# Building on a strand edge: a minibinder for Nup116p

How can a small protein hold on to a surface that mixes an exposed strand edge, greasy side chains and charges? Backbone hydrogen bonds demand precise geometry, nonpolar groups need a close fit, and charged groups give up water only at a cost. That was the problem posed by the nuclear pore targeting domain of Nup116p from Ascoidea rubescens DSM 1968.

Target sequence: MKLLSVENFTVGRKGYGKIEFKVPVDLSVFSSYSEIAGNKIVFSKQACNVYPNEDEKPPVGEGFNVPARVTLENCFPVLSKEIITDPTHPIVKPHITKLHLMKNTKFESYDPVSGVWSFSIEHV

Starting binder, 79 residues: GERPRRYELPPSLRAELDEDMEIEIRVDGDYLIIDLSSKDEDLFFRFPLDKNFESAEEAVERIAEPAGFSAARLVRIPP

Every structure and binding outcome here came from computation, not experiment.

## 1. F45P

The binder's Phe45, on strand 4, lay against the target's Phe9, Val11, Tyr33, Ile36 and Ala37. Compared with the starting design, the F45P candidate lost predicted affinity. It could not be placed reliably on the target. Proline probably both emptied this hydrophobic site and distorted the strand.

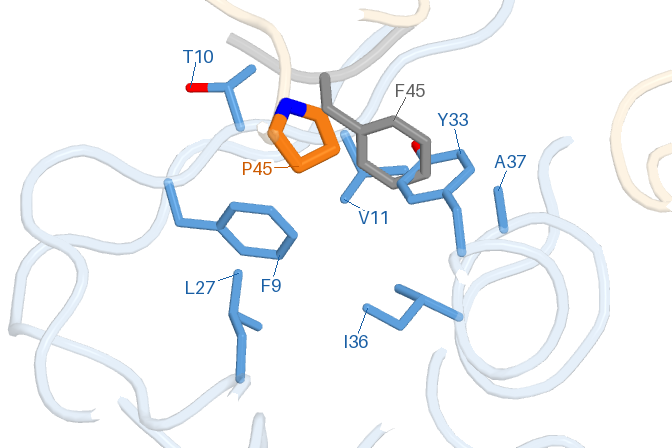
F45P near target Phe9, Val11 and Tyr33, with the old side chain gray, the new one orange and target residues blue. Throughout, dashed lines are the polar contacts of just the one model drawn; the description keeps to bonds found in a majority of the models.

## 2. E41P

Earlier in that strand, the binder's Glu41 only grazed target Arg13. For E41P, the computed verdict was worse, and the binding mode was uncertain. With so little contact to lose, proline's backbone constraints seemed the likelier cause.

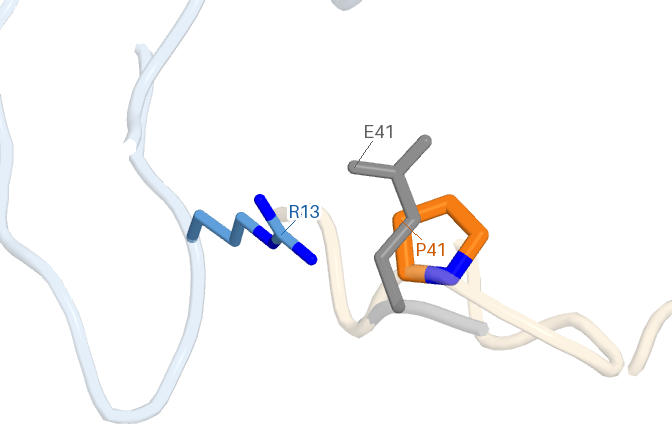
E41P beside target Arg13.

## 3. E41K+L43A+N52A

Besides Glu41, this candidate changed Leu43, which touched target Arg13 and Ala37, and the loop residue Asn52, which met target Val6 and hydrogen-bonded to Glu7's backbone. Together, the substitutions were a predicted setback. No dependable complex emerged, and charge reversal could not be separated from the trimming of side chains.

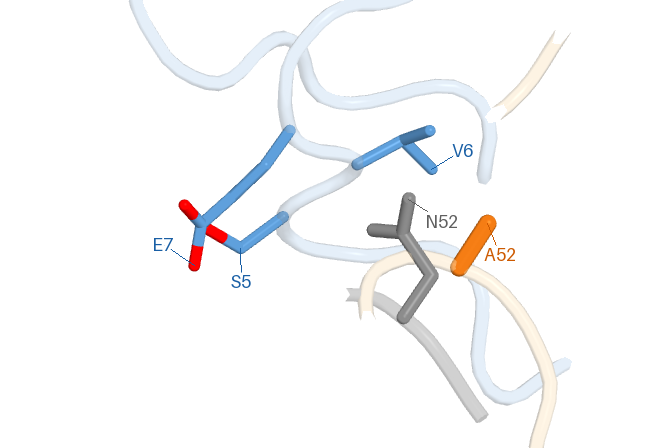
N52A overlaid on the earlier pose, near target Ser5, Val6 and Glu7.

## 4. D40W+P48Y+N52T

The binder's loop residue Asp40 bonded through its backbone to target Arg13, Pro48 rested on target Asn8, and Asn52 lay along target Glu7. Applied to the starting design, this trio disfavored modelled binding. Its placement was unresolved. The aromatic rings may have crowded the strand's ends, or threonine may have fallen short of Glu7.

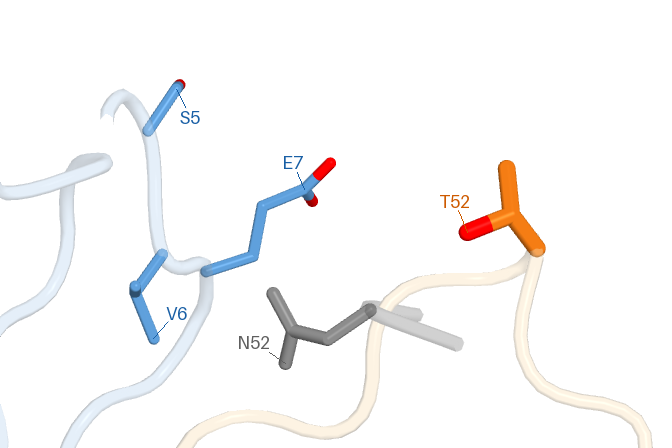
N52T overlaid on the earlier pose, near target Val6 and Glu7.

## 5. I34R+R46F+P66L

The binder's Ile34 and Pro66 both touched target Tyr33, while Arg46 paired with target Thr10 and formed a salt bridge to Glu20. With all three replaced, the binder was expected to grip more loosely. No trustworthy arrangement appeared. Putting a charge beside Tyr33 was one plausible cost, though untested alone.

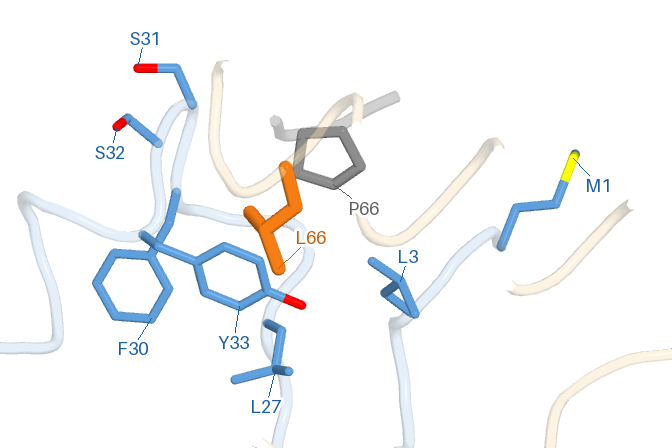
P66L near target Leu27, Ser32 and Tyr33.

## 6. N52A

Here the binder's Asn52, neighbor to target Val6 and Glu7, changed by itself. Predicted binding decreased, again without a settled pose. Alanine lacks the amide that probably anchored this loop to Glu7's backbone, a loss that may also have hurt candidate 3.

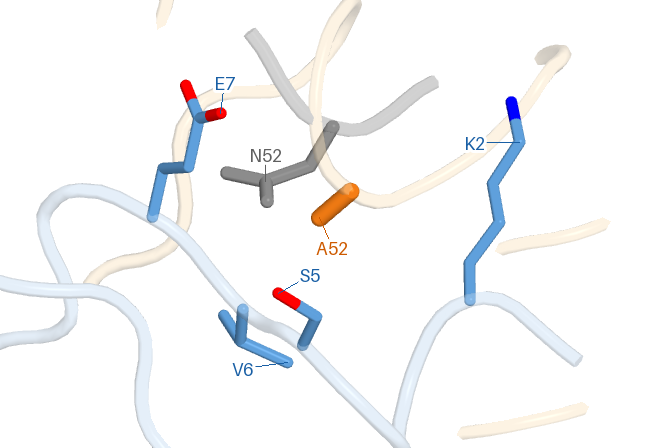
N52A near target Ser5, Val6 and Glu7.

## 7. I63V

On the binder's helix, Ile63 leaned against target Tyr33 and hydrogen-bonded to it through the backbone. Compared with the starting design, I63V brought a large gain in predicted affinity and was carried forward. Valine kept the hydrogen bond but gave up the side-chain contact, while binder Arg62 gained a bond to target Met1's backbone. Removing one carbon perhaps let the helix settle more comfortably.

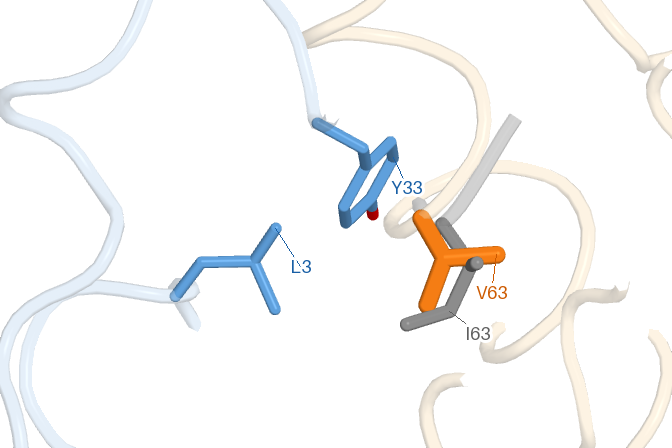
I63V with target Leu3 and Tyr33.

## 8. M21S+D42E+F53Y

The binder's Met21 brushed target Ser34, Asp42 paired backbones with Lys14, and Phe53, in a loop, touched Leu3. Against the best design so far, this candidate was computed to be far worse.

Glu42 preserved the pairing, Ser21 lost contact, and Tyr53 moved to target Lys2. Binder Glu58 gained a salt bridge to Lys2, but hydrogen bonds to target Asn8 and Met1 disappeared, as did binder Leu36's contact with Tyr33. The new bridge apparently could not compensate.

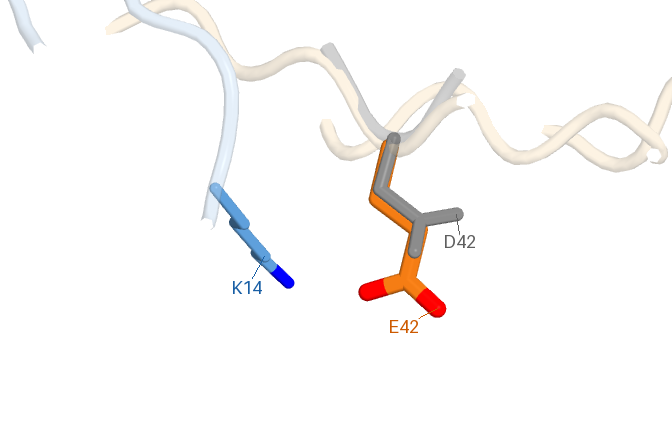
D42E beside target Lys14.

## 9. L17V+S38R+L43W

The binder's strand residues Leu17 and Ser38 had no lasting target contact, whereas Leu43 touched target Arg13 and Ala37. The three substitutions were a predicted improvement, and all were kept.

Trp43 retained leucine's partners and reached target Val11, Gly38, Val42 and Phe43. Arg38 hydrogen-bonded to the backbone of target Ala37, while Val17 stayed clear of the interface. The broad indole plausibly covered surface that leucine left open, although no substitution was isolated.

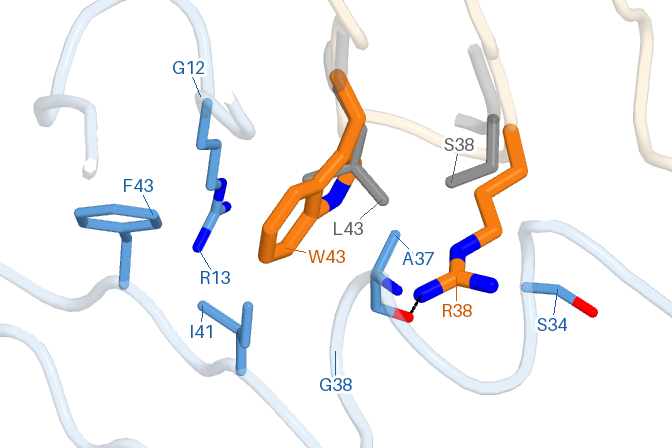
L43W and S38R near target Arg13, Ala37, Gly38 and Phe43.

## 10. P10L

The binder's Pro10 sat in a loop without steady contact with the target. Applied to the best design so far, P10L was about neutral for modelled binding and was not kept. Leucine also found no partner, which probably explained the indifference.

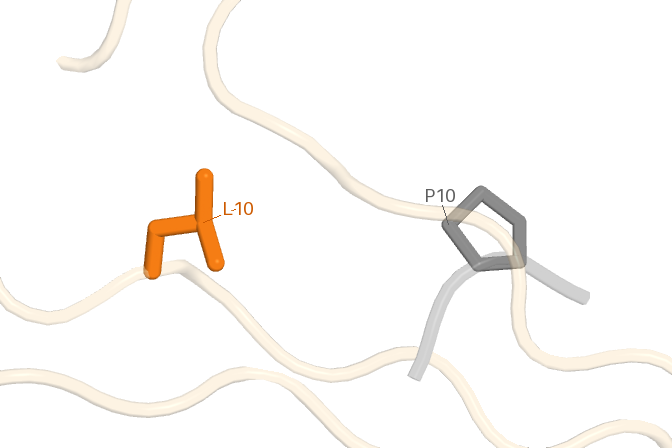
P10L with the old binder overlaid on the new pose and no target residue close enough to draw.

## 11. F44V

The binder's Phe44 paired backbones with target Gly12 and touched Gly12 and Lys18. With F44V, the expected grip was about as tight, and phenylalanine stayed. Valine maintained the pairing and touched target Lys14 instead, while binder Trp43 lost Val42. The backbone seemed to matter more here than the ring.

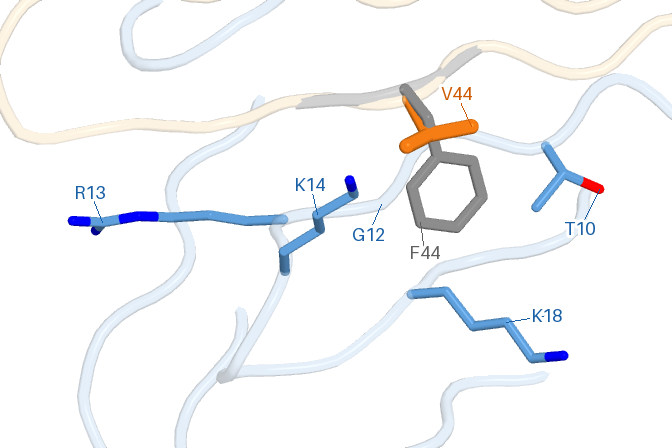
F44V near target Gly12, Lys14 and Lys18.

## 12. F44V+F53Y+V63I

This candidate altered the binder's Phe44 opposite target Gly12, Phe53 against Leu3, and Val63 beside Tyr33. Predicted binding decreased sharply, and no credible complex was found. Since F44V alone was neutral, suspicion fell on undoing the helpful I63V and on adding a hydroxyl at position 53.

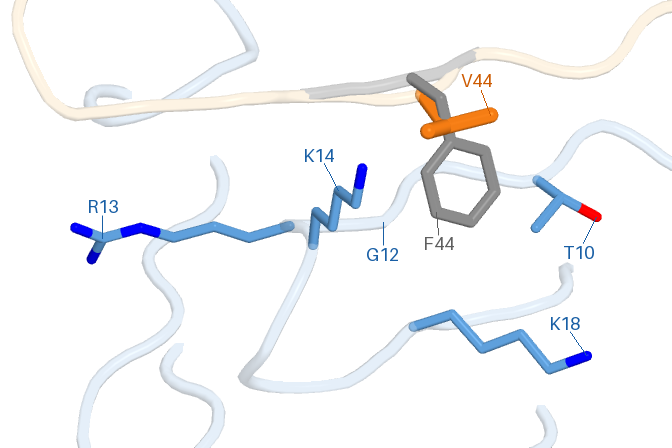
F44V near target Thr10, Gly12 and Lys14.

## 13. F45Y+R46L+R62N

The binder's Phe45 filled the hydrophobic site, Arg46 bonded to target Thr10 and Glu20, and Arg62 touched Met1. Compared with the best design so far, predicted affinity was essentially unchanged, so none of these substitutions was adopted.

Tyr45 kept the ring's contacts and added hydrogen bonds to the backbones of target Tyr33 and Ala37. Leu46 kept the strand pairing and lost the salt bridge, but also escaped the like charge of target Lys18. Asn62 only skimmed target Lys2 and Leu3. Gains and losses may have cancelled.

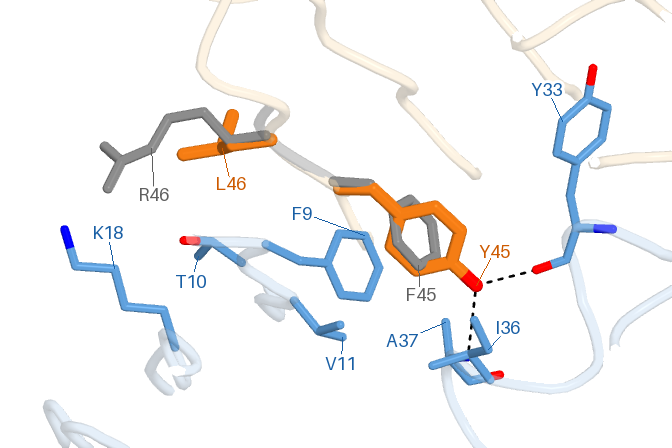
F45Y and R46L near target Thr10, Lys18, Tyr33 and Ala37.

## 14. A59L

Ala59, in the binder's helix, made no persistent target contact. For A59L, the computed result was far worse. Leucine did not reach the target either, yet binder Lys51 lost target Glu7 and its hydrogen bond to Asn8, and binder Leu36 lost Ser34. Despite new contacts from Phe44 and Pro48, the extra bulk may have disturbed the binder's own packing.

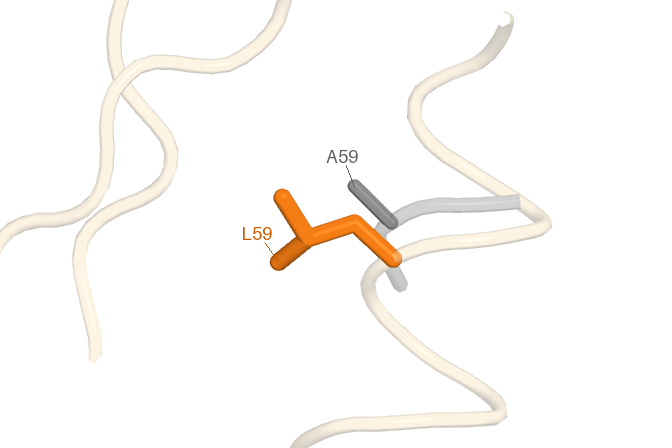
A59L, with no target residue near enough to show.

## 15. P48I

The binder's Pro48 ended strand 4 against target Asn8. Introduced there, isoleucine was a major predicted setback. The candidate had no well-defined position on the target. Proline probably shaped the turn into the following loop, which would also fit the outcome of candidate 4.

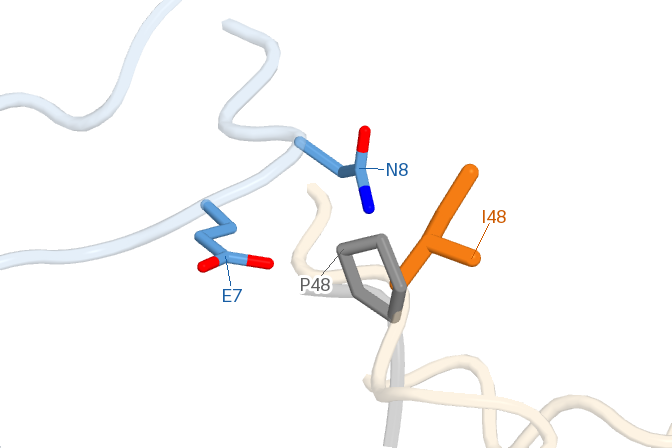
P48I near target Glu7 and Asn8.

## 16. F53E

The binder's Phe53 offered a nonpolar face to target Leu3. Applied to the best design so far, F53E disfavored modelled binding. Glutamate made no stable contact, the pose shifted, and binder Lys51 let go of target Glu7 and Asn8. As the tyrosine candidates also hinted, this position seemed to prefer a wholly nonpolar ring.

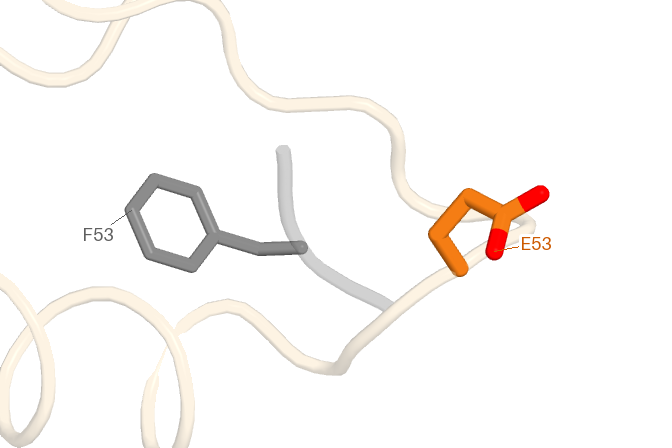
F53E with the old binder overlaid on the new pose and no target residue within drawing range.

## 17. W43F+F44V+I77F

The binder's Trp43 spread across the patch around target Ala37, Phe44 faced Gly12, and Ile77, on strand 5, had no regular target partner. Once all three changed, the expected grip was far looser.

The pose shifted, and binder Phe43 kept target Arg13, Ala37 and Gly38 but lost Val11, Val42 and Phe43. Val44 stayed paired, and binder Glu41 gained a salt bridge to Arg13. The smaller ring at 43 was a likely cause, although Phe77, still off the interface, might have strained the fold.

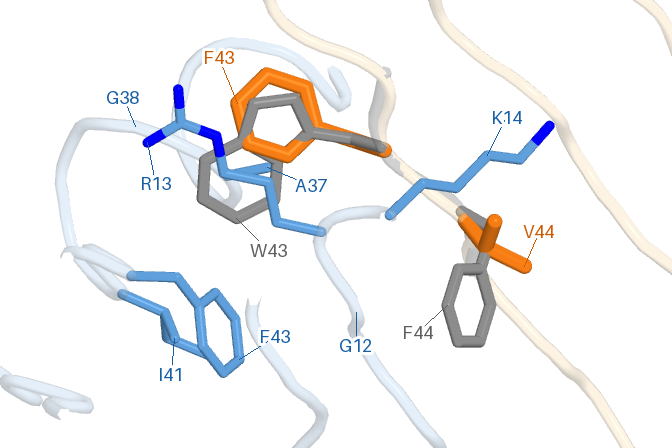
W43F and F44V near target Gly12, Arg13, Ala37 and Phe43.

## What this target wants

The best design overall was candidate 9, carrying L17V+S38R+L43W+I63V. It was predicted to bind far better than the start, with a confidently modelled interface.

Final sequence: GERPRRYELPPSLRAEVDEDMEIEIRVDGDYLIIDLSRKDEDWFFRFPLDKNFESAEEAVERVAEPAGFSAARLVRIPP

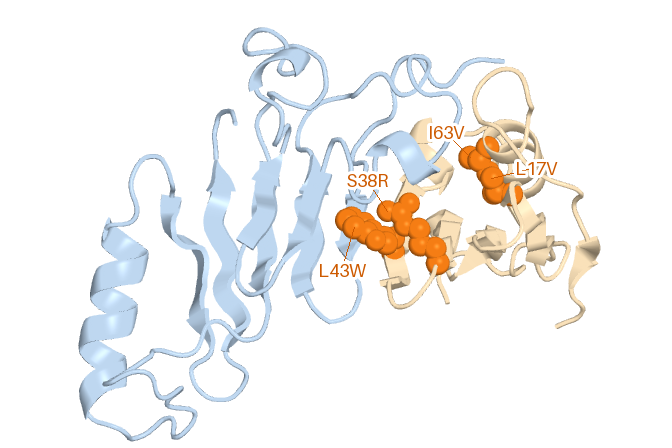
The final complex, with the target pale blue, the binder pale orange and the changed side chains as orange spheres.

The predictions favored a binder strand whose positions 42, 44 and 46 paired backbones with target Lys14, Gly12 and Thr10. Side chains there seemed more negotiable than the hydrophobic ones between them: tryptophan at 43, accompanied by Arg38, an aromatic ring at 45, and Phe47, never varied, against target Val6, Phe9, Leu27 and Tyr33.

Beyond the strand, they favored keeping the binder's Pro48, Lys51 and Asn52 along target Glu7 and Asn8, Phe53 against Leu3, and valine rather than isoleucine at 63 beside Tyr33. They argued against proline at 41 or 45, charge at 53, and bulk at 59, where even a residue away from the target could weaken predicted binding.